# Shaping a nanobody against a Rieske domain protein

The target is a Rieske domain-containing protein from the archaeal group Nitrososphaerota.

Target sequence: MPRNHILHRICSSEKIKDNTFQLFTVDDTDIVVGRRNGKLFAFNNSCPHRGASLSKGELKEDNIVCYMHGYEFNVFTGKLENMKSWKKQDTWLEQNPEWRKAGDLVLYPVSEKNGSIFVDI

Starting nanobody: EVQLVESGGGLVQPGRSLTLSCAASGFTVDDYDSGWYRQAPGKQRELVAAIDGDDTMYADSVKGRFTISRDNAKNSIYLQMNSLRPEDTALYYCAAENFMIDGIYWGQGTQVTVSS

Computed backbone of the complex, before any changes:
């Protein structure tokens, strides 16, 4: 479905502390909005690997780390930065290399004006 | 507080069917990759089937005969085993994992024995 390119007010600037992120639902889209070293980011909550909720992950420097399989994506460029094969003996992750494929984050433009954060979805 | 409990094993004749069930408590199965493993005496534990969301994967030896499924409302994972063969005899384990836990959650296992 194509984007509508509508500017949405998400929250007050104070709600997003530095080096944190939070989940928001905007119309029927779940997004993650966060701040890293003063710079805002926003992206679709669905992990490009297999659809897990990125809001359940953690921020590691400039990367969001997915809680399901540990893939890391740069929050500003969207690029897949790390694709760990978690080699645990006797797990199916070691047995299916095609499963490892992933795309990049779906990023949204984000801005801050007059104490509020806005996202273009 | 985390627990996986398998059931449904037993002694059956070749060609028959069994359904294994795995009830999870202390966590939500939808947040994990889930699978069934088996271990025959004297052999290494091997993956039988896995489920990740709506996607499934099967060992070559069971494709077309076994079906894994998940019921999120019952917080449970199932293995339908059809056309059983003597080489399917093993202790069957349910397992769950994701990146954020340190390790794999394992059940205690349920025995399946296929013999005349």
């Amino acid at each position: 479905m194509p984007r509508n390119h509508i500017l949405h007010r998400i929250c007050s600037s104070e709600k997003i502390k530095d080096n944190t992120f939070q989940l928001f639902t905007v119309d029927d889209t779940d997004i993650v909005v966060g701040r890293r070293n003063g710079k805002l980011f926003a992206f679709n909550n669905s992990c490009p690997h297999r659809g897990a909720s990125l809001s359940k992950g953690e921020l590691k420097e400039d990367n969001i780390v997915c809680y399901m399989h540990g893939y890391e994506f740069n929050v500003f460029t969207g690029k897949l930065e790390n694709m760990k094969s978690w080699k645990k003996q006797d797990t199916w992750l070691e047995q299916n290399p095609e499963w490892r494929k992933a795309g990049d984050l779906v990023l949204y433009p984000v801005s801050e004006k007059n104490g509020s954060i806005f996202v273009d979805i | 507080e985390v627990q996986l409990v398998e059931s449904g094993g037993g002694l059956v004749q070749p060609g028959r069917s069994l359904t294994l069930s795995c009830a999870a408590s202390g966590f939500t199965v939808d947040d994990y990759d889930s699978g069934w493993y088996r271990q025959a005496p004297g052999k290494q534990r091997e993956l039988v089937a896995a489920i990740d969301g709506d996607d499934t994967m099967y060992a070559d030896s069971v494709k077309g005969r076994f079906t894994i499924s998940r019921d999120n409302a019952k917080n449970s994972i199932y293995l339908q085993m059809n056309s059983l063969r003597p080489e399917d005899t093993a202790l069957y384990y349910c397992a769950a994992e994701n990146f954020m836990i340190d390790g794999i959650y394992w059940g205690q296992g349920t025995q399946v024995t296929v013999s005349s």

The target site combines a stretch from Val65 to Gly70, the basic residues Arg50 and Lys56, and hydrophobic side chains including Trp86, Trp92, Leu93 and Trp99. Numbering is sequential along each chain and follows no antibody scheme. All structures and outcomes here are computed predictions, untested by experiment.

Every substitution is in the nanobody, whose binding loops are CDR1, CDR2 and CDR3. Each trial is built on and compared with the baseline, the best design so far.

## Trial 1: Asn98Ser/Ile101Leu

Problem: In CDR3, Asn98 rests against target Met68, while Ile101 has no steady partner. What follows from shortening one and reshaping the other?

Solution: The variant ranks worse, and no reliable binding pose emerges. Serine may be too short to cover Met68, although its effect is not isolated.

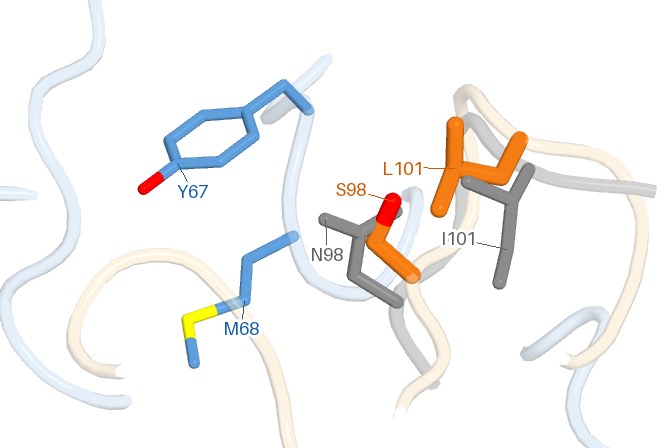
Asn98Ser/Ile101Leu beside target Tyr67 and Met68, with old side chains gray, new ones orange and target residues blue. Here and below, any dashes link polar atoms that lie close in one sampled model; the text follows the consensus of the predictions, so the two can differ.

## Trial 2: Gly53Asp/Asp55Gly/Asn98Gln

Problem: In CDR2, Gly53 makes no steady contact and Asp55 forms a salt bridge with target Arg50. What if the acid moves while Asn98, on target Met68, lengthens?

Solution: This is a poorer predicted binder. Its placement is uncertain, so contacts cannot explain the decline.

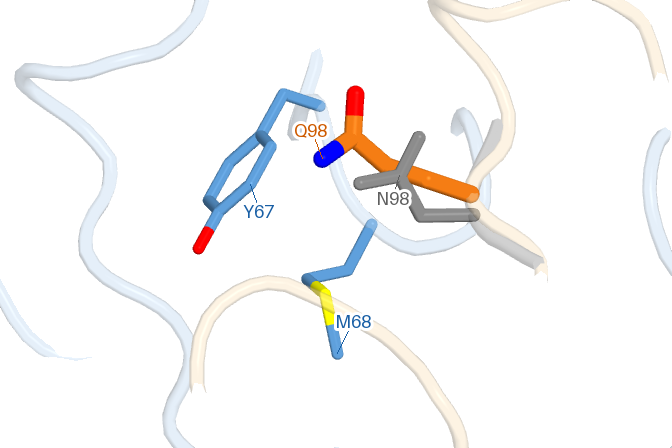
Asn98Gln beside target Tyr67 and Met68.

## Trial 3: Asp52Ser/Phe99Tyr/Ile104Thr

Problem: Asp52 in CDR2 pairs with target Arg50 and hydrogen-bonds to Trp99. In CDR3, Ile104 has no steady contact, while Phe99 lies against target Val65, His69, Gly70 and Trp86, its backbone bonded to Tyr67 and Met68. How do more polar replacements fare?

Solution: Together they are predicted to be harmless, and the baseline stays. Tyr99 keeps every contact except Trp86. Ser52 touches target Trp99 without the salt bridge or hydrogen bond, and binder Asp55 stops packing against Arg50. These losses seem tolerable or offset.

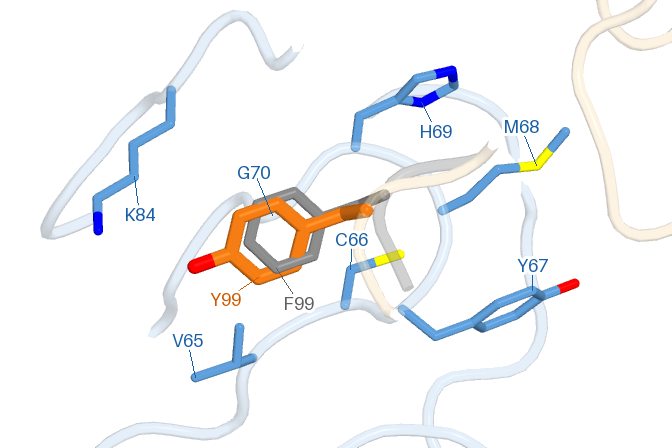
Phe99Tyr with target Val65 through Gly70 and Lys84.

## Trial 4: Met57Lys/Glu97Gly/Phe99Tyr

Problem: Met57 in CDR2 touches target Trp92 and Asn96, Glu97 in CDR3 grazes Lys88 and Thr91, and Phe99 sits by His69. Does a more positive charge matter?

Solution: The design ranks about the same and is not kept. Lys57 still meets Trp92, probably through its hydrocarbon stem. Gly97 brushes target Trp86, which Tyr99 leaves. Target Trp99 trades its bond to Asp52 for contact with Asp55.

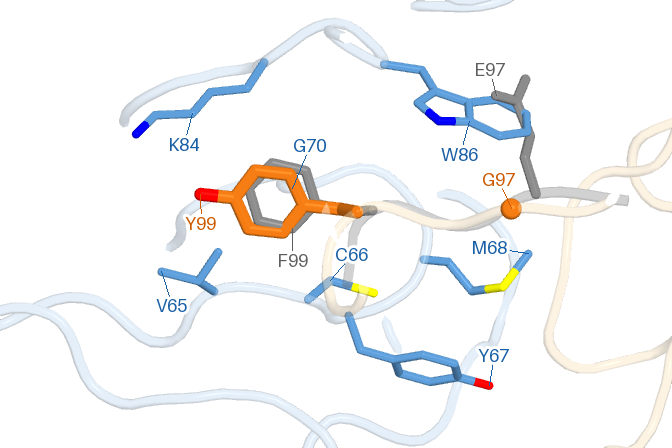
Glu97Gly/Phe99Tyr with target Tyr67, Met68, Lys84 and Trp86.

## Trial 5: Asp33Phe/Met57His

Problem: Asp33 in CDR1 hydrogen-bonds to target His69 and, like Met57, touches Trp92. Do rings suit these positions?

Solution: The pair is predicted to be harmful. Phe33 meets target Leu93 instead, and His57 stays on Trp92. Binder Asp52 now bonds to His69 and gives up its Arg50 salt bridge, suggesting that the histidine needs a polar partner, which phenylalanine cannot be.

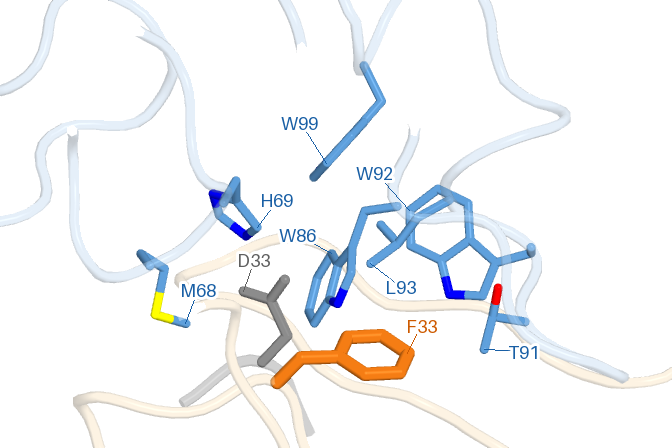
Asp33Phe with target His69, Trp92 and Leu93.

## Trial 6: Phe99Trp/Met100Val/Gly103Asp

Problem: Phe99 and Met100 both form backbone hydrogen bonds with target Tyr67, and Gly103 skims Lys88. How does this CDR3 revision compare?

Solution: It is expected to be a weaker binder, with no dependable pose. A larger ring or a branched valine might disturb the backbone pairing.

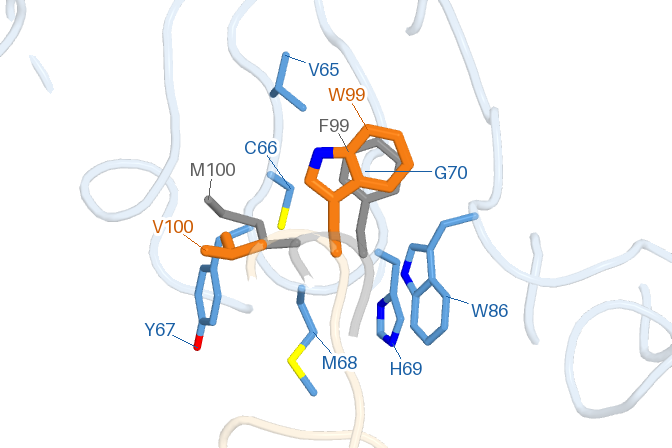
Phe99Trp/Met100Val with target Val65 through Gly70 and Trp86.

## Trial 7: Asp33Gly/Asp52Arg

Problem: Asp33 bonds to target His69, and Asp52 to Arg50. What happens when one side chain disappears and the other reverses charge?

Solution: The design ranks far worse and cannot be placed reliably. Glycine offers His69 no side chain, and arginine would plausibly repel Arg50.

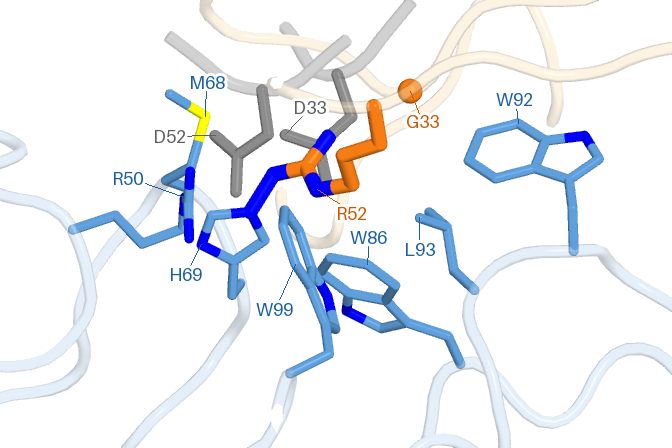
Asp33Gly/Asp52Arg with target Arg50, His69 and Trp99.

## Trial 8: Asp31Ser/Asn98Val

Problem: Asp31 in CDR1 forms a salt bridge with target Lys56 and a hydrogen bond with Tyr67. Asn98 touches target Met68. Can serine and valine stand in?

Solution: The result is a much poorer predicted binder without a settled pose. Lost charge pairing and branching near the CDR3 backbone could both contribute.

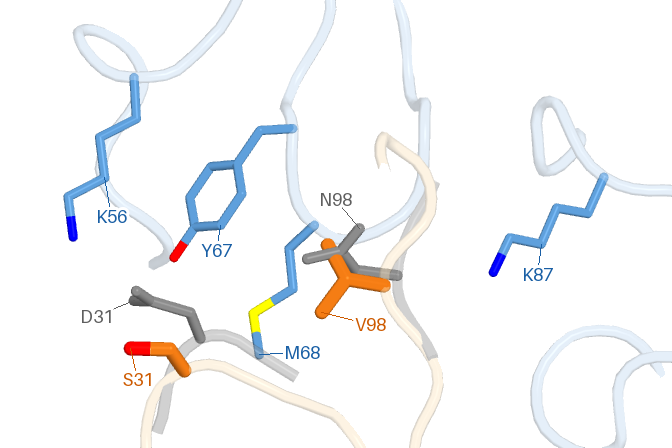
Asp31Ser/Asn98Val with target Lys56, Tyr67 and Met68.

## Trial 9: Asp33Val/Asp52Val

Problem: These aspartates engage target His69 and Arg50, but also border Trp92 and Trp99. How does hydrophobic valine do here?

Solution: The pair is predicted to be very harmful, leaving the pose unresolved. Despite the nearby tryptophans, this patch probably needs hydrogen-bonding side chains.

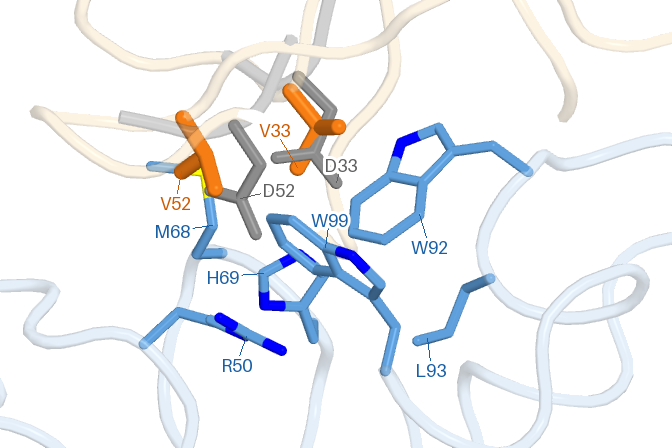
Asp33Val/Asp52Val with target Arg50, His69, Trp92 and Trp99.

## Trial 10: Tyr32Phe/Phe99Tyr

Problem: Tyr32 in CDR1 grazes target Met68, and Phe99 contacts Val65, His69, Gly70 and Trp86. What if the first loses a hydroxyl and the second gains one?

Solution: The design ranks better and becomes the baseline. Both rings keep their contacts, which leaves the gain unexplained. Tyr99 also appeared in two neutral trials, so neither substitution can take sole credit.

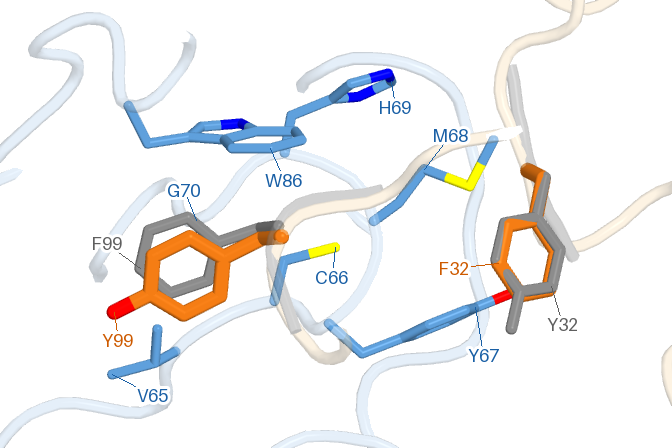
Tyr32Phe/Phe99Tyr with target Val65 through Gly70 and Trp86.

## Trial 11: Asp31Asn/Asp33Glu/Ser34Arg

Problem: In this baseline, Asp31 pairs with target Lys56, and Asp33 with His69 and Lys87. Ser34 has no steady partner. What does rewriting these CDR1 positions do?

Solution: The variant is expected to be a much weaker binder and has no trustworthy pose. A less negative loop may suit the lysines poorly, and glutamate may overshoot His69.

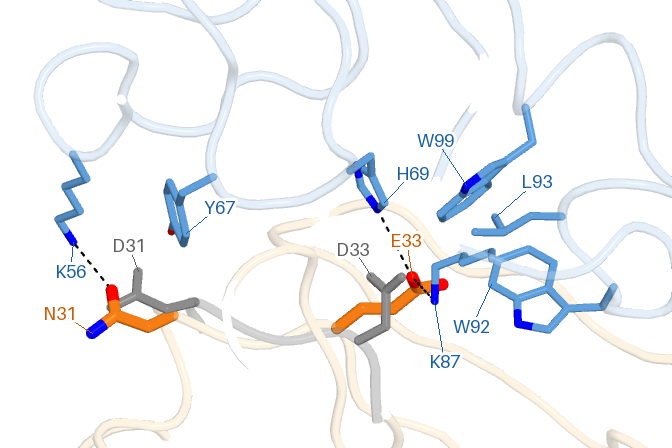
Asp31Asn/Asp33Glu with target Lys56, Tyr67, His69 and Lys87.

## Trial 12: Asp31Glu/Ala50Ser/Asp55Ser

Problem: Asp31 pairs with target Lys56. In CDR2, Ala50 touches target Trp92 and Asp55 pairs with Arg50. What comes of a longer acid and two serines?

Solution: The ranking barely moves, and the baseline stands. Glu31 keeps the salt bridge and Tyr67 packing, though not the Tyr67 hydrogen bond. Both serines only brush the target, suggesting that the charge at 55 is dispensable.

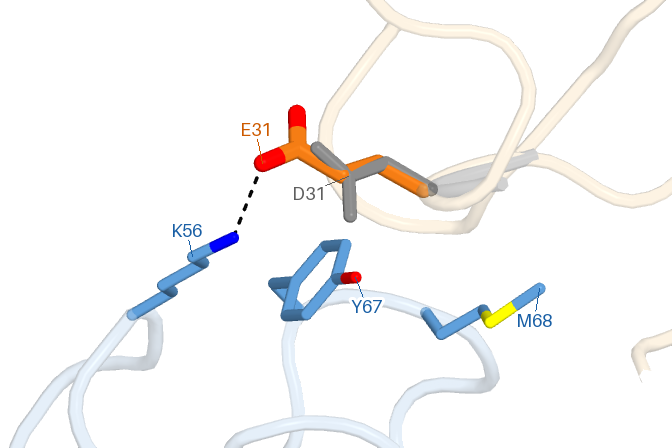
Asp31Glu with target Lys56, Tyr67 and Met68.

## Trial 13: Ala50Gly/Asn98Thr

Problem: Ala50 rests on target Trp92, and Asn98 on Met68. How much do these small changes matter?

Solution: They give a far poorer predicted binder. Gly50 scarcely reaches Trp92, and Thr98 exchanges Met68 packing for a hydrogen bond to the target's Tyr67 backbone. That bond apparently cannot repay the lost packing.

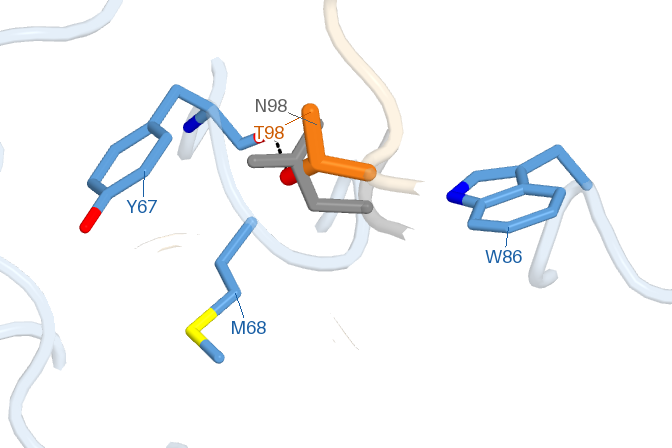
Asn98Thr with target Tyr67, Met68 and Trp86.

## Trial 14: Phe32Trp/Thr56Trp/Glu97Val

Problem: Phe32 skims target Met68, and Thr56 in CDR2 lacks steady contact. Glu97 now touches target Trp86 and forms a salt bridge with Lys87. What does added hydrophobicity bring?

Solution: The design ranks far worse, with no convincing pose. Valine cannot pair with Lys87, and the tryptophans may crowd their loops.

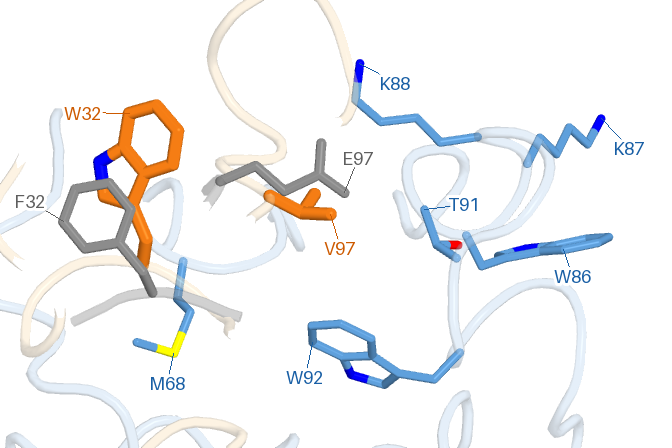
Phe32Trp/Glu97Val with target Met68, Trp86 and Lys87.

## Trial 15: Asp31Ser/Asp55Thr

Problem: These aspartates form salt bridges with target Lys56 and Arg50, respectively. Can hydroxyl groups serve instead?

Solution: The change is predicted to be harmful. Ser31 hydrogen-bonds to Lys56 and touches Tyr67, while Thr55 hydrogen-bonds to Arg50 and touches target Trp99. Since trial 12 tolerates a neutral residue at 55, losing the charge at 31 is the likelier cause.

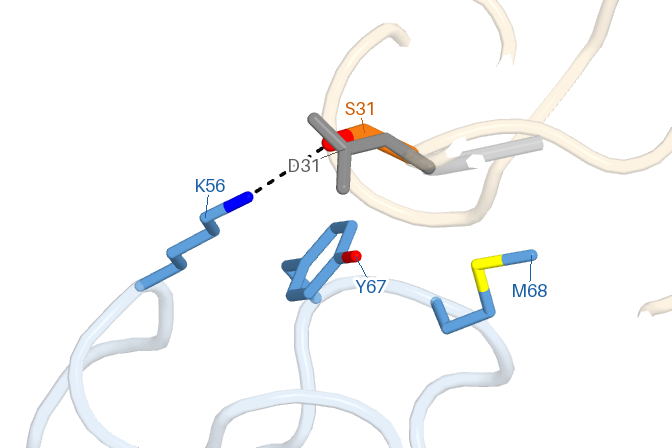
Asp31Ser with target Lys56, Tyr67 and Met68.

## Trial 16: Ile51Val/Thr56Lys/Asn98Phe

Problem: Ile51 and Thr56 in CDR2 have no steady partners, while Asn98 meets target Met68. How does this set, with a ring at 98, perform?

Solution: It is expected to be a far weaker binder, and its pose is uncertain. Phenylalanine may be too bulky beside Met68, though the CDR2 substitutions could also matter.

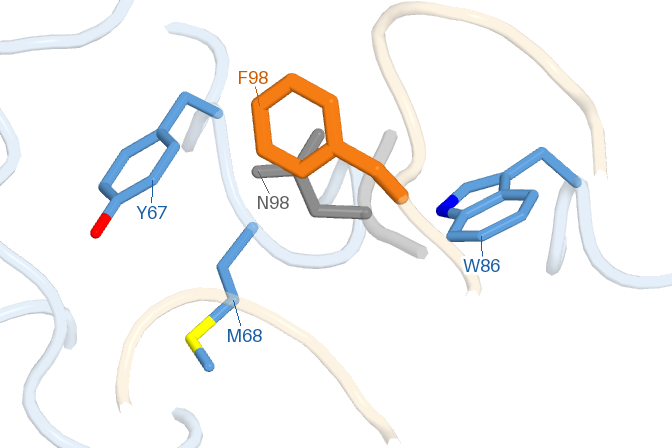
Asn98Phe with target Tyr67, Met68 and Trp86.

## Trial 17: Ala50Leu/Met57Glu/Asn98Gln

Problem: Ala50 touches target Trp92, Met57 now touches Trp92 and Leu93, and Asn98 touches Met68. What do two longer side chains and a new acid do?

Solution: This is a better predicted binder and the new baseline. Leu50 reaches Leu93, Glu57 forms a salt bridge with target Arg50 while lying against Leu93 and Trp99, and Gln98 spans Tyr67 and Met68. Framework Leu47 gains a backbone hydrogen bond with Trp92, although binder Asp52 loses its bond to Trp99.

Fuller packing and the new charge pair probably help together. Gln98 was also in the poorer design of trial 2, so its value may depend on its companions.

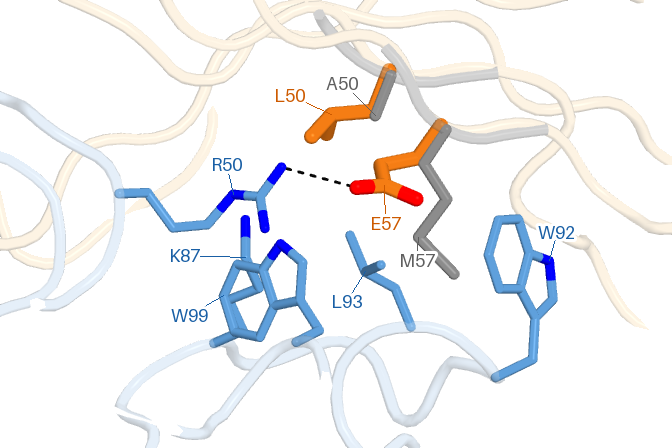
Ala50Leu/Met57Glu with target Arg50, Trp92, Leu93 and Trp99, the old binder laid onto the new pose.

## Trial 18: Asp33Ile/Leu50Tyr/Gly103Leu

Problem: Asp33 engages target His69 and Lys87, Leu50 rests on Leu93, and Gly103 has no steady contact. What is the effect of more bulk?

Solution: It is predicted to be very harmful, and no clear pose remains. Isoleucine cannot make the aspartate's polar bonds, and tyrosine may overfill the space by Leu93.

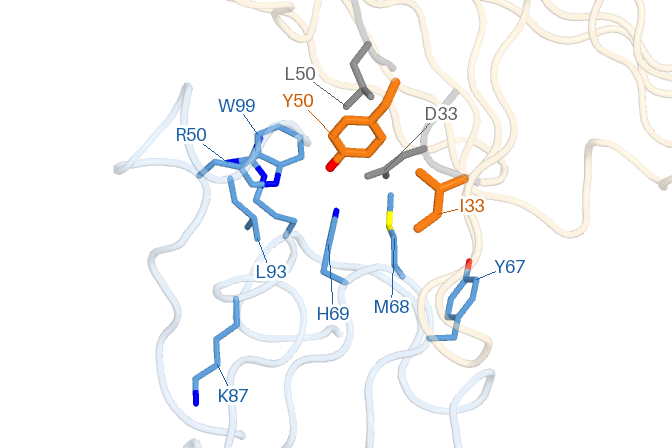
Asp33Ile/Leu50Tyr with target His69, Lys87 and Leu93.

## Trial 19: Gly53Asp/Asp54Gly/Asp55Gly

Problem: Gly53 and Asp54 lack steady contacts, while Asp55 pairs with target Arg50. How does rearranging these CDR2 acids and glycines turn out?

Solution: The design is expected to be a stronger binder and is carried forward. Asp53 lies against target Gly51 and Ala52, Gly54 bonds backbone to backbone with Arg50, and Gly55 only grazes it. Binder Asp52 regains its bond to target Trp99, while Tyr99 loses contact with Val65.

Flexible glycines may let the loop sit closer. Two of these substitutions were in trial 2, which ranked worse, so Gly54 or the newer baseline, with Glu57 holding Arg50, may make the difference.

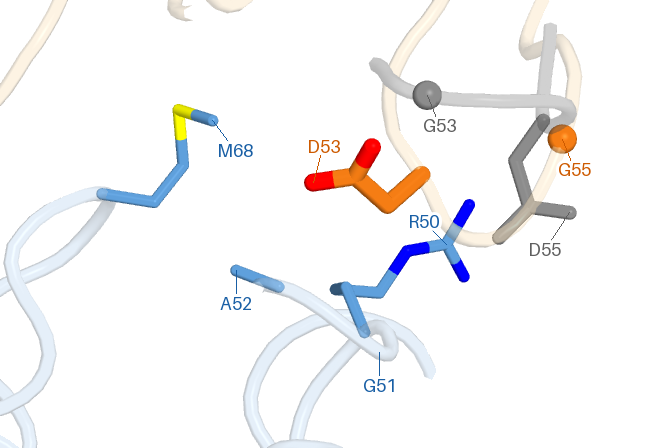
Gly53Asp/Asp55Gly with target Arg50, Gly51 and Ala52.

## The resulting design

The best design, Tyr32Phe/Ala50Leu/Gly53Asp/Asp54Gly/Asp55Gly/Met57Glu/Asn98Gln/Phe99Tyr, combines trials 10, 17 and 19. It ranks far better than the start, and its interface is predicted with confidence.

Final sequence: EVQLVESGGGLVQPGRSLTLSCAASGFTVDDFDSGWYRQAPGKQRELVALIDDGGTEYADSVKGRFTISRDNAKNSIYLQMNSLRPEDTALYYCAAEQYMIDGIYWGQGTQVTVSS

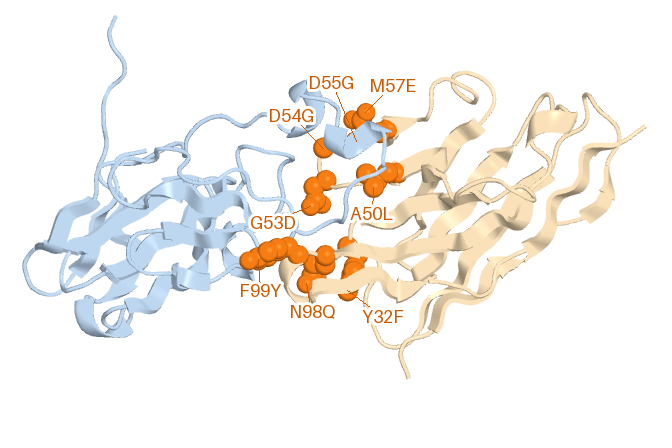
The final complex, with the target pale blue, the binder pale orange and side chains that differ from the start as orange spheres.

## What this target wants from a binder

In CDR1, the predictions favor an acid at 31 facing target Lys56 and aspartate at 33 facing His69. Every design that replaces Asp33 ranks worse, though each carries other substitutions too.

In CDR2, they favor Asp52 and Glu57 around target Arg50, with Asp53 and two glycines forming a turn that bonds to its backbone. Binder Leu47, Leu50 and the stem of Glu57 cover the target's Trp92, Leu93 and Trp99.

In CDR3, they favor an amide at 98 against target Met68, tyrosine or phenylalanine at 99 against His69 and Gly70, and backbone pairing from 99 and Met100 to target Tyr67.

The predictions disfavor combinations that neutralize 31, put arginine or valine at 52, place serine, threonine, valine or phenylalanine at 98, or add tryptophans to the loops. Because the substitutions come in groups, these preferences may shift with the neighboring residues.